The target was a bacterial DUF4258 domain-containing protein, possibly a single domain of it.

Target sequence: MKHTHYFETDVLHRRPEIKLEWLEEAILYPDKKAVQENGRIRFWKWIDEAQKYLRVITLEDGETIHNAFFDRGFKR

Starting antibody Fv, numbered sequentially along each chain: VH: EVKLLESGGGLVKPGGSLKLSCTASGITVSKNAMSWVRQIPEKRLEWVASILVSGKTHYPDSVAGRFTISRDNVRNILYLQMSSLRSEDTALYYCARLHNINYWGQGTLVTVSS VL: DIVMTQAAFSNPVTLGTSASISCRSTKSLELGEGVNDLYWYLQKPGQSPQLLIYQGSKRASGVPNRFSSSGSGTDFTLRISRVEAEDVGVYYCAQQLKRPLTFGGGTKLEIK

A model of the two together, with the target as the first chain:
Amino acid sequence: MKHTHYFETDVLHRRPEIKLEWLEEAILYPDKKAVQENGRIRFWKWIDEAQKYLRVITLEDGETIHNAFFDRGFKR
Amino acid sequence: EVKLLESGGGLVKPGGSLKLSCTASGITVSKNAMSWVRQIPEKRLEWVASILVSGKTHYPDSVAGRFTISRDNVRNILYLQMSSLRSEDTALYYCARLHNINYWGQGTLVTVSS
Amino acid sequence: DIVMTQAAFSNPVTLGTSASISCRSTKSLELGEGVNDLYWYLQKPGQSPQLLIYQGSKRASGVPNRFSSSGSGTDFTLRISRVEAEDVGVYYCAQQLKRPLTFGGGTKLEIK
């Protein structure tokens, strides 16, 4: 999967617990999806293993991962 | 330009095995979730396998335990190993990338008949 | 499993007029903010399926603007304005959000 320099150098080091399979599931099979004003795309997915919602943010292509984190404020 | 070319279809008896290949160009099979979709003659489309970038595989109940999707990342080939074939597996089998950006091959015909 | 349902045939249409094809799902396909996990495909005779619509309403690359999709949740309609002879084929709706991925049974568009 594609990702930005920021994701590779900062996000992965800060959040090494986030698995590739969770990122892929969130992008392909999201529970919710929204487009930001800057064109980036937000994906939310419930991760059973973590018992939390994962937010994944991609560039406008919907594929290049920019950020990811567990979103404790998200309500379905 | 993306091209997906299926091969390996043919006539096989019930209970037999067959391995389908999909040669890809213009797309890297290891960097995309890839799928097999079959079309029963004159009828519906049915998803039968996916392999994700992570390497995880998924199947519907109709083929689980009988079909195995795999890939050769060096040769850029997607495979479908089919075993314990039944007459209802007779279909045109497409190699595909699904979701928002779609690519389909032309299909390879599998006929399961005694 | 999410079942996608279509009528097998549309009413035959006159060239240059509009056609509508309906699709229903047994579960909501809403992802929020007007986005639905609904896909429309056209399969022309002897060809592979071609993506027309994704995310419930977005046209795939190269698809003319006379194709559009409306609806949300469980009820969706593909509209084809100014039907051309090249539009003949079978139209499938699909969902690709929940495994197993599922397709409708297809609706054949016929020209009078």

All structures and binding effects described here came from computer predictions rather than measurements.

Step 1 changed heavy-chain leucine 52 to phenylalanine, heavy-chain serine 54 to proline and light-chain arginine 99 to lysine. Predicted affinity was far lower than at the start. Phe52 reached more of the target, but the pose shifted, Pro54 lost serine's hydrogen bonds to target Glu24, and Lys99 lost arginine's salt bridge to target Glu25. Proline has neither a backbone NH nor a hydroxyl to offer a carboxylate, which may have contributed.

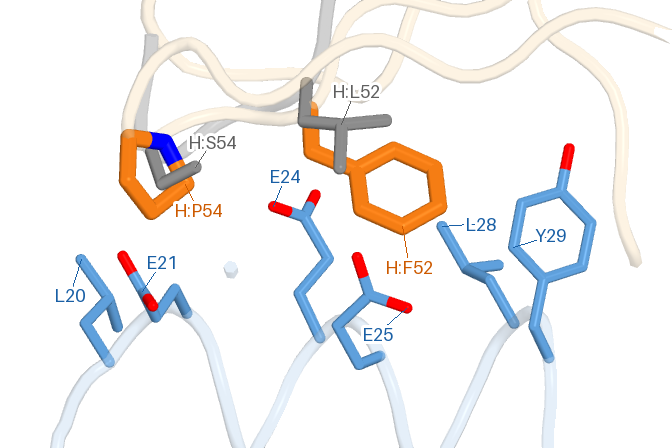
Heavy-chain leucine 52 to phenylalanine and serine 54 to proline near target Glu21, Glu24 and Tyr29, with old side chains gray, new ones orange and target residues blue. The close-ups each come from a single predicted structure, whose polar contacts are dashed; only those that persist from model to model count as bonds in the text.

Step 2 combined heavy-chain serine 54 to arginine, heavy-chain asparagine 100 to tyrosine and light-chain glycine 32 to alanine. It scored far below the starting design in predicted binding. No reliable pose emerged, so any explanation is tentative, but arginine may have been too large for serine's place beside target Glu24.

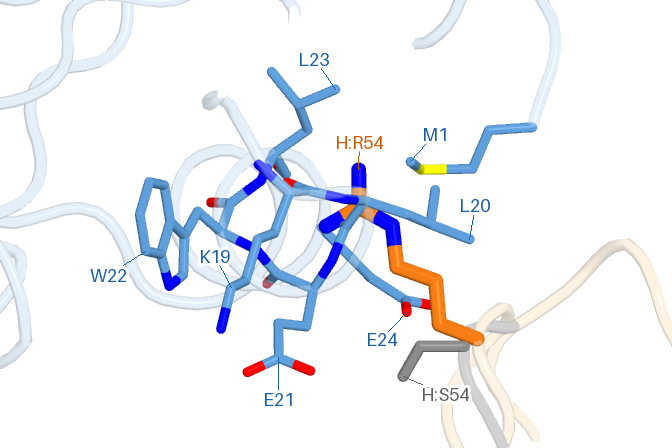
Heavy-chain serine 54 to arginine, overlaid on the earlier pose, near target Leu20, Glu21 and Glu24.

In step 3, heavy-chain leucine 52 to phenylalanine was paired with light-chain glycine 32 to leucine. The variant was predicted to bind much more weakly than the start. Phe52 added packing on target Leu28 and Tyr29, and Leu32 on target Lys33 and Ala34. However, light-chain Leu31 lost its backbone hydrogen bond to Lys33, perhaps because replacing the flexible glycine next door reshaped CDR-L1.

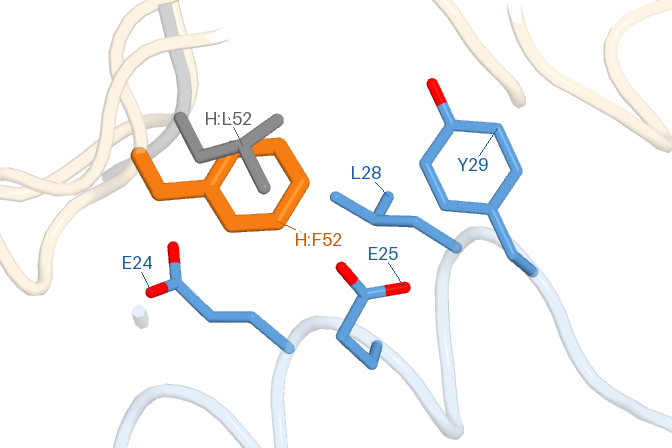
Heavy-chain leucine 52 to phenylalanine beside target Glu24, Leu28 and Tyr29.

Step 4 changed heavy-chain lysine 31 to glutamate and light-chain glycine 34 to aspartate. Predicted affinity was higher, and this became the current lead. Glu31 only grazed target Met1, and Asp34 made no lasting contact. Light-chain Val35 now packed on target Lys33 and light-chain Gln55 hydrogen-bonded to it, although light-chain Glu33 left target Ala34. The benefit may have been indirect, through loop shape or charge.

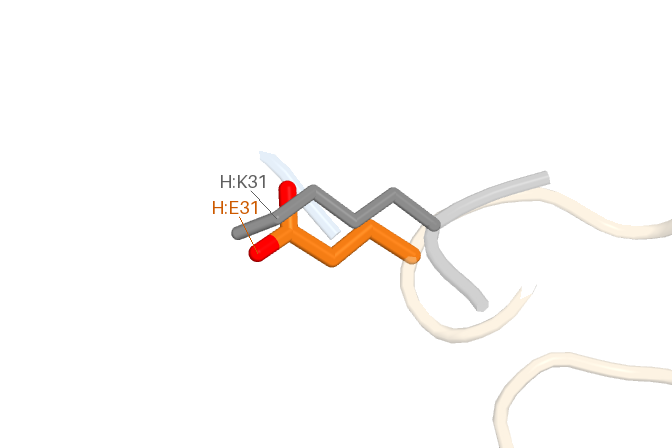
Heavy-chain lysine 31 to glutamate, with no target residue near enough to draw.

Step 5 tried heavy-chain valine 53 to threonine, light-chain leucine 31 to phenylalanine and light-chain leucine 97 to histidine. Predicted affinity fell below the current lead's. Thr53 added a hydrogen bond to target Glu24 but left Met1, and His97 found no stable partner. The pose moved, and the hydrogen bonds to target Lys33 from light-chain position 31 and Gln55 disappeared, a plausible cost.

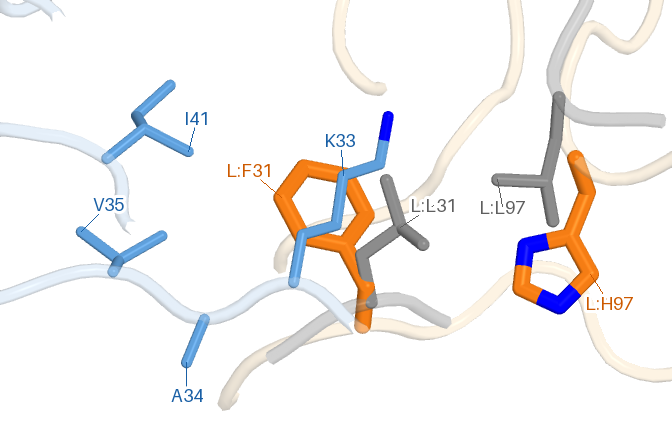
Light-chain leucine 31 to phenylalanine and leucine 97 to histidine near target Lys33 and Val35, with the old binder overlaid on the new pose.

Step 6 made one substitution, light-chain leucine 97 to methionine. This was predicted to bind more tightly and became the current lead. Leucine had by then only brushed target Tyr29 and Pro30, whereas methionine packed against Pro30. Its longer, unbranched side chain probably reached the nonpolar proline ring more easily.

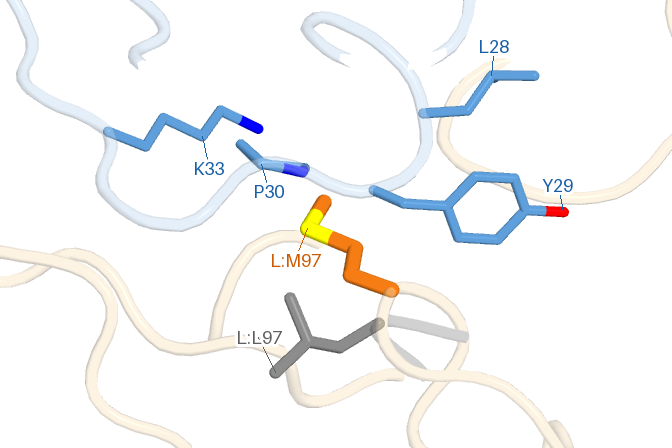
Light-chain leucine 97 to methionine beside target Tyr29, Pro30 and Lys33.

Step 7 brought heavy-chain glutamate 31 to asparagine, heavy-chain leucine 52 to serine and light-chain valine 35 to alanine. Predicted affinity was essentially unchanged, so the current lead stayed. Ser52 gave up most of the contact with target Glu24, Ala35 still packed on target Lys33, and Asn31 remained marginal. None of the replaced side chains looked indispensable.

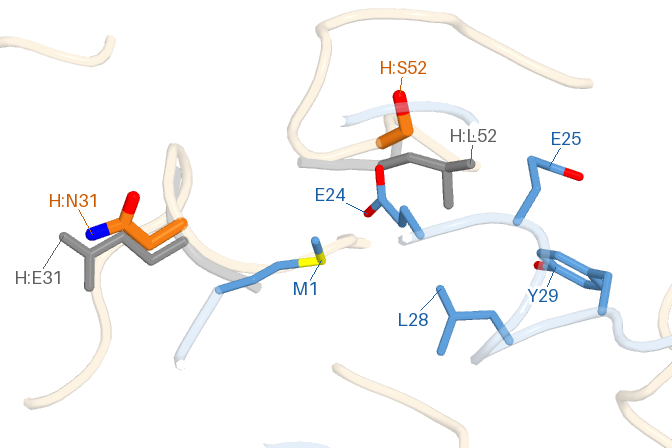
Heavy-chain leucine 52 to serine and glutamate 31 to asparagine near target Met1 and Glu24.

Step 8 tested light-chain glutamine 96 to leucine alone. It scored level with the current lead in predicted binding and was not kept. Both side chains merely skimmed target Leu28 and Tyr29, probably leaving little surface for leucine to bury.

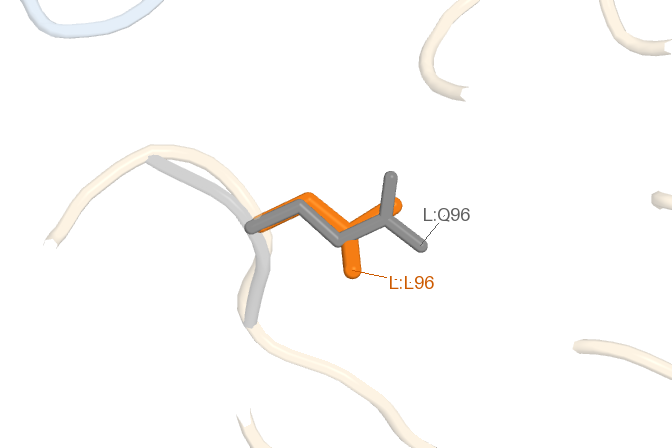
Light-chain glutamine 96 to leucine, with no target residue in range.

Step 9 paired heavy-chain leucine 52 to phenylalanine with light-chain leucine 31 to glutamine. The pair was predicted to bind more weakly. Phe52 again spread onto target Leu28 and Tyr29. Gln31 kept the backbone bond and packing with target Lys33, but light-chain Gln55 lost its hydrogen bond there. Either substitution could have been responsible.

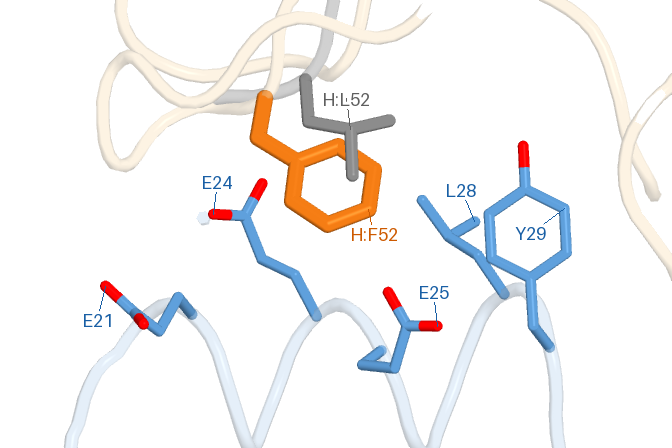
Heavy-chain leucine 52 to phenylalanine among target Glu24, Glu25, Leu28 and Tyr29.

Step 10 changed heavy-chain lysine 56 to arginine. Predicted affinity barely moved, and lysine stayed. Arginine formed a salt bridge with target Glu21, which lysine hardly reached in the current lead. Competition from water may have left that pairing worth little.

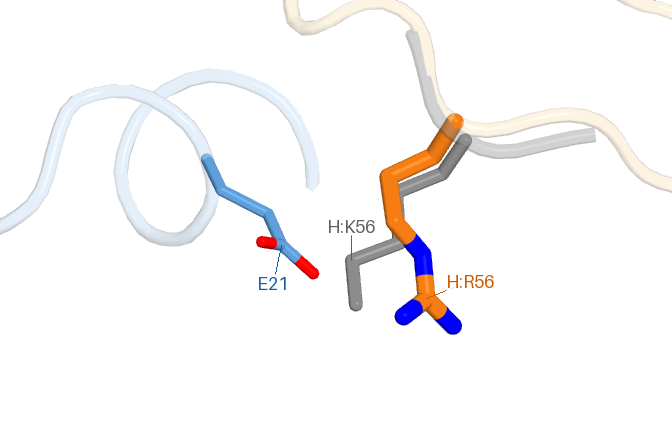
Heavy-chain lysine 56 to arginine beside target Glu21.

Step 11 combined heavy-chain leucine 52 to isoleucine with light-chain lysine 98 to glycine. Predicted affinity was far lower. Ile52 kept target Glu24 and added Leu28, while Gly98 lost only a faint contact with target Tyr29. These contacts did not explain the drop, though glycine might have loosened CDR-L3.

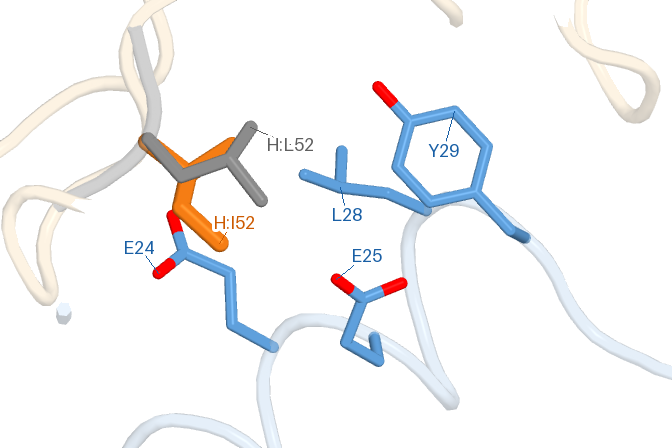
Heavy-chain leucine 52 to isoleucine near target Glu24 and Leu28.

Step 12 changed heavy-chain leucine 52 to tyrosine, heavy-chain valine 53 to tyrosine and light-chain glutamine 96 to threonine. In predicted binding it scored far below the current lead. Tyr52 added packing on target Leu28 and a hydrogen bond to Glu25, Tyr53 reached target Leu20, and Thr96 stayed peripheral. Light-chain Gln55 lost its bond to target Lys33. Adjacent large rings may have strained CDR-H2 despite the extra contacts.

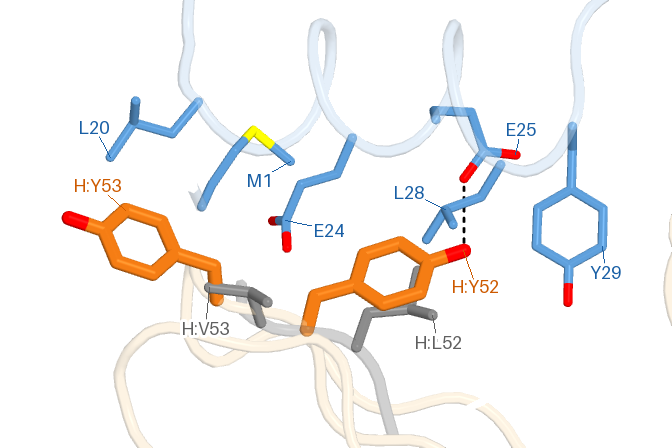
Heavy-chain leucine 52 and valine 53, each to tyrosine, near target Leu20, Glu24, Glu25 and Leu28.

Step 13 tried heavy-chain valine 53 to serine, heavy-chain isoleucine 101 to arginine and light-chain leucine 31 to tyrosine. Predicted affinity was about the same, and none was carried forward. Ser53 traded packing for another hydrogen bond to target Glu24, and Arg101 formed a salt bridge with target Glu63. Tyr31 kept the backbone bond to target Lys33 and added packing on Pro30 and Asp31, while light-chain Gln55 lost its bond. Gains and losses may have cancelled.

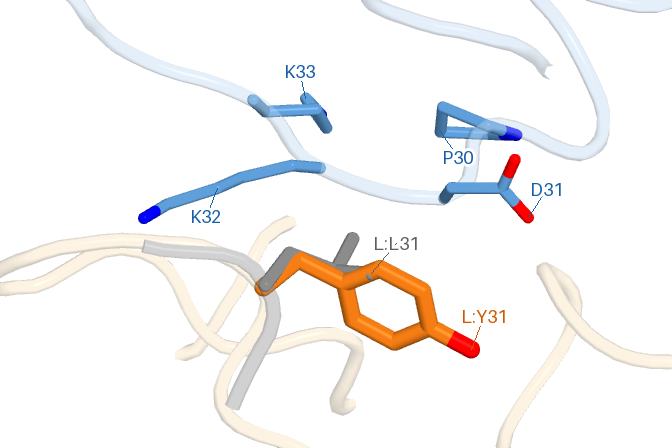
Light-chain leucine 31 to tyrosine beside target Pro30, Asp31 and Lys33.

Step 14 changed light-chain leucine 31 to tryptophan and light-chain methionine 97 to leucine. The result was predicted to bind far more weakly. Trp31 reached target Ile41 but lost the backbone bond to Lys33, and light-chain Gln55 lost its bond too. Leu97 gave up the firm packing on target Pro30, so both substitutions probably contributed.

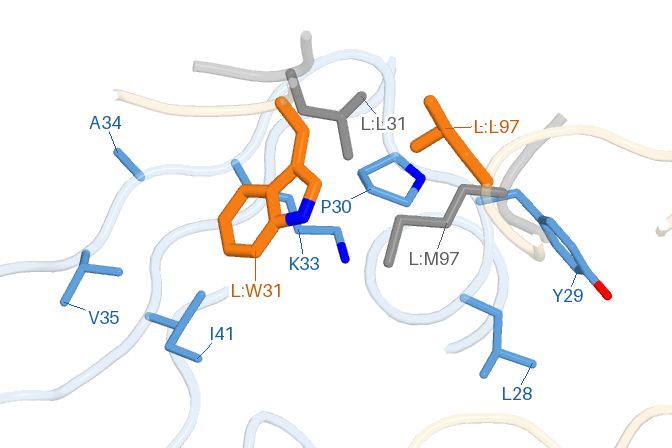
Light-chain leucine 31 to tryptophan and methionine 97 to leucine near target Pro30, Lys33 and Ile41.

Step 15 combined heavy-chain isoleucine 101 to leucine, light-chain glutamine 96 to leucine and light-chain lysine 98 to arginine. Predicted affinity was higher, making this the current lead. The direct contacts did not explain why: Leu101 left target Glu63, Leu96 stayed marginal, and Arg98 sat near the like-charged target Arg76. Elsewhere, heavy-chain Leu52 gained packing on target Leu28 and heavy-chain Ser54 a hydrogen bond to Glu24, suggesting better seating. Leu96 alone had been neutral, so the other substitutions or the combination probably mattered.

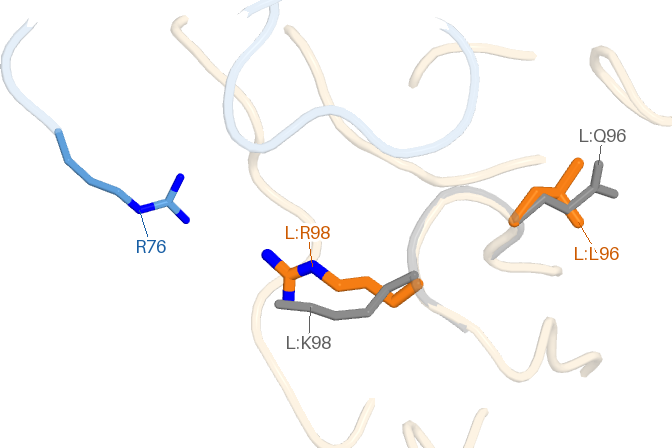
Light-chain lysine 98 to arginine and glutamine 96 to leucine, with target Arg76.

Step 16 changed light-chain aspartate 37 to serine and light-chain serine 57 to threonine. Predicted binding was comparable, and the current lead stood. Neither position steadily touched the target before or after, and contacts elsewhere were both gained and lost.

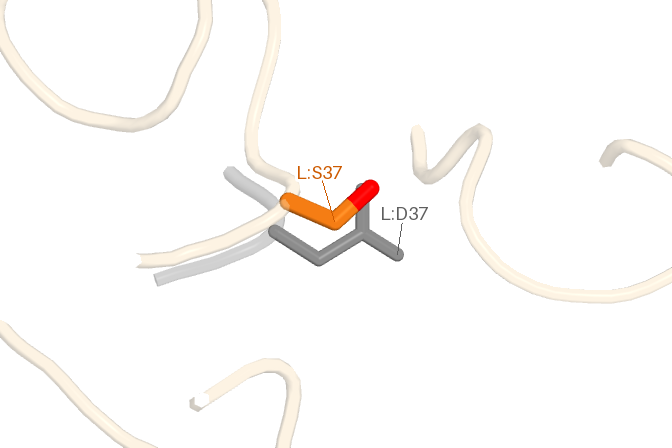
Light-chain aspartate 37 to serine, with no target residue close enough to show.

The best design came from step 15, with predicted affinity far higher than the start's. It carried heavy-chain Glu31 and Leu101, and light-chain Asp34, Leu96, Met97 and Arg98.

Final sequences: VH: EVKLLESGGGLVKPGGSLKLSCTASGITVSENAMSWVRQIPEKRLEWVASILVSGKTHYPDSVAGRFTISRDNVRNILYLQMSSLRSEDTALYYCARLHNLNYWGQGTLVTVSS VL: DIVMTQAAFSNPVTLGTSASISCRSTKSLELGEDVNDLYWYLQKPGQSPQLLIYQGSKRASGVPNRFSSSGSGTDFTLRISRVEAEDVGVYYCAQLMRRPLTFGGGTKLEIK

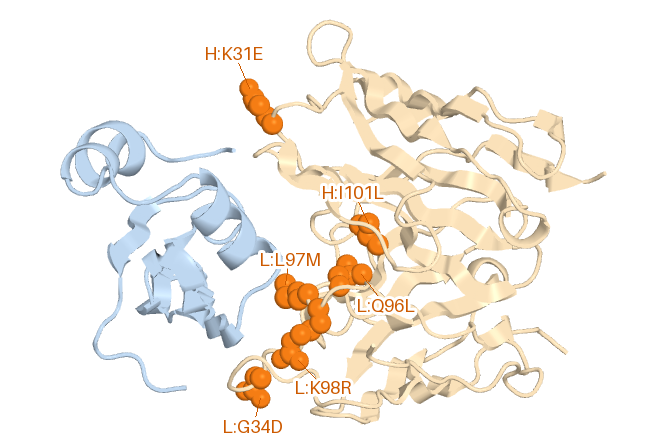
The whole final complex, with the target pale blue, the binder pale orange and side chains that differ from the start as orange spheres.

Overall, the predictions favored compact CDR-H2 residues around target Glu24, with heavy-chain Val53 and Ser54 supplying hydrogen bonds and Leu52 packing on Glu24 and Leu28. Around target Lys33, they favored a light-chain residue 31 that preserved the backbone bond, as leucine did, supported by Val35 and the polar Gln55. The clearest single preference was flexible, nonpolar methionine at light-chain 97 against target Pro30. Basic side chains met the target's acids, with light-chain Arg99 on Glu25, heavy-chain Arg97 on Glu63 and heavy-chain Lys56 on Glu21, though further salt bridges brought no clear predicted gain.

The predictions argued against aromatics or isoleucine at heavy-chain 52, proline or arginine at heavy-chain 54, phenylalanine or tryptophan at light-chain 31, and replacing light-chain Gly32. Each was tested only alongside other substitutions, so those warnings remain inferences. Added bulk often made more contacts without raising predicted affinity.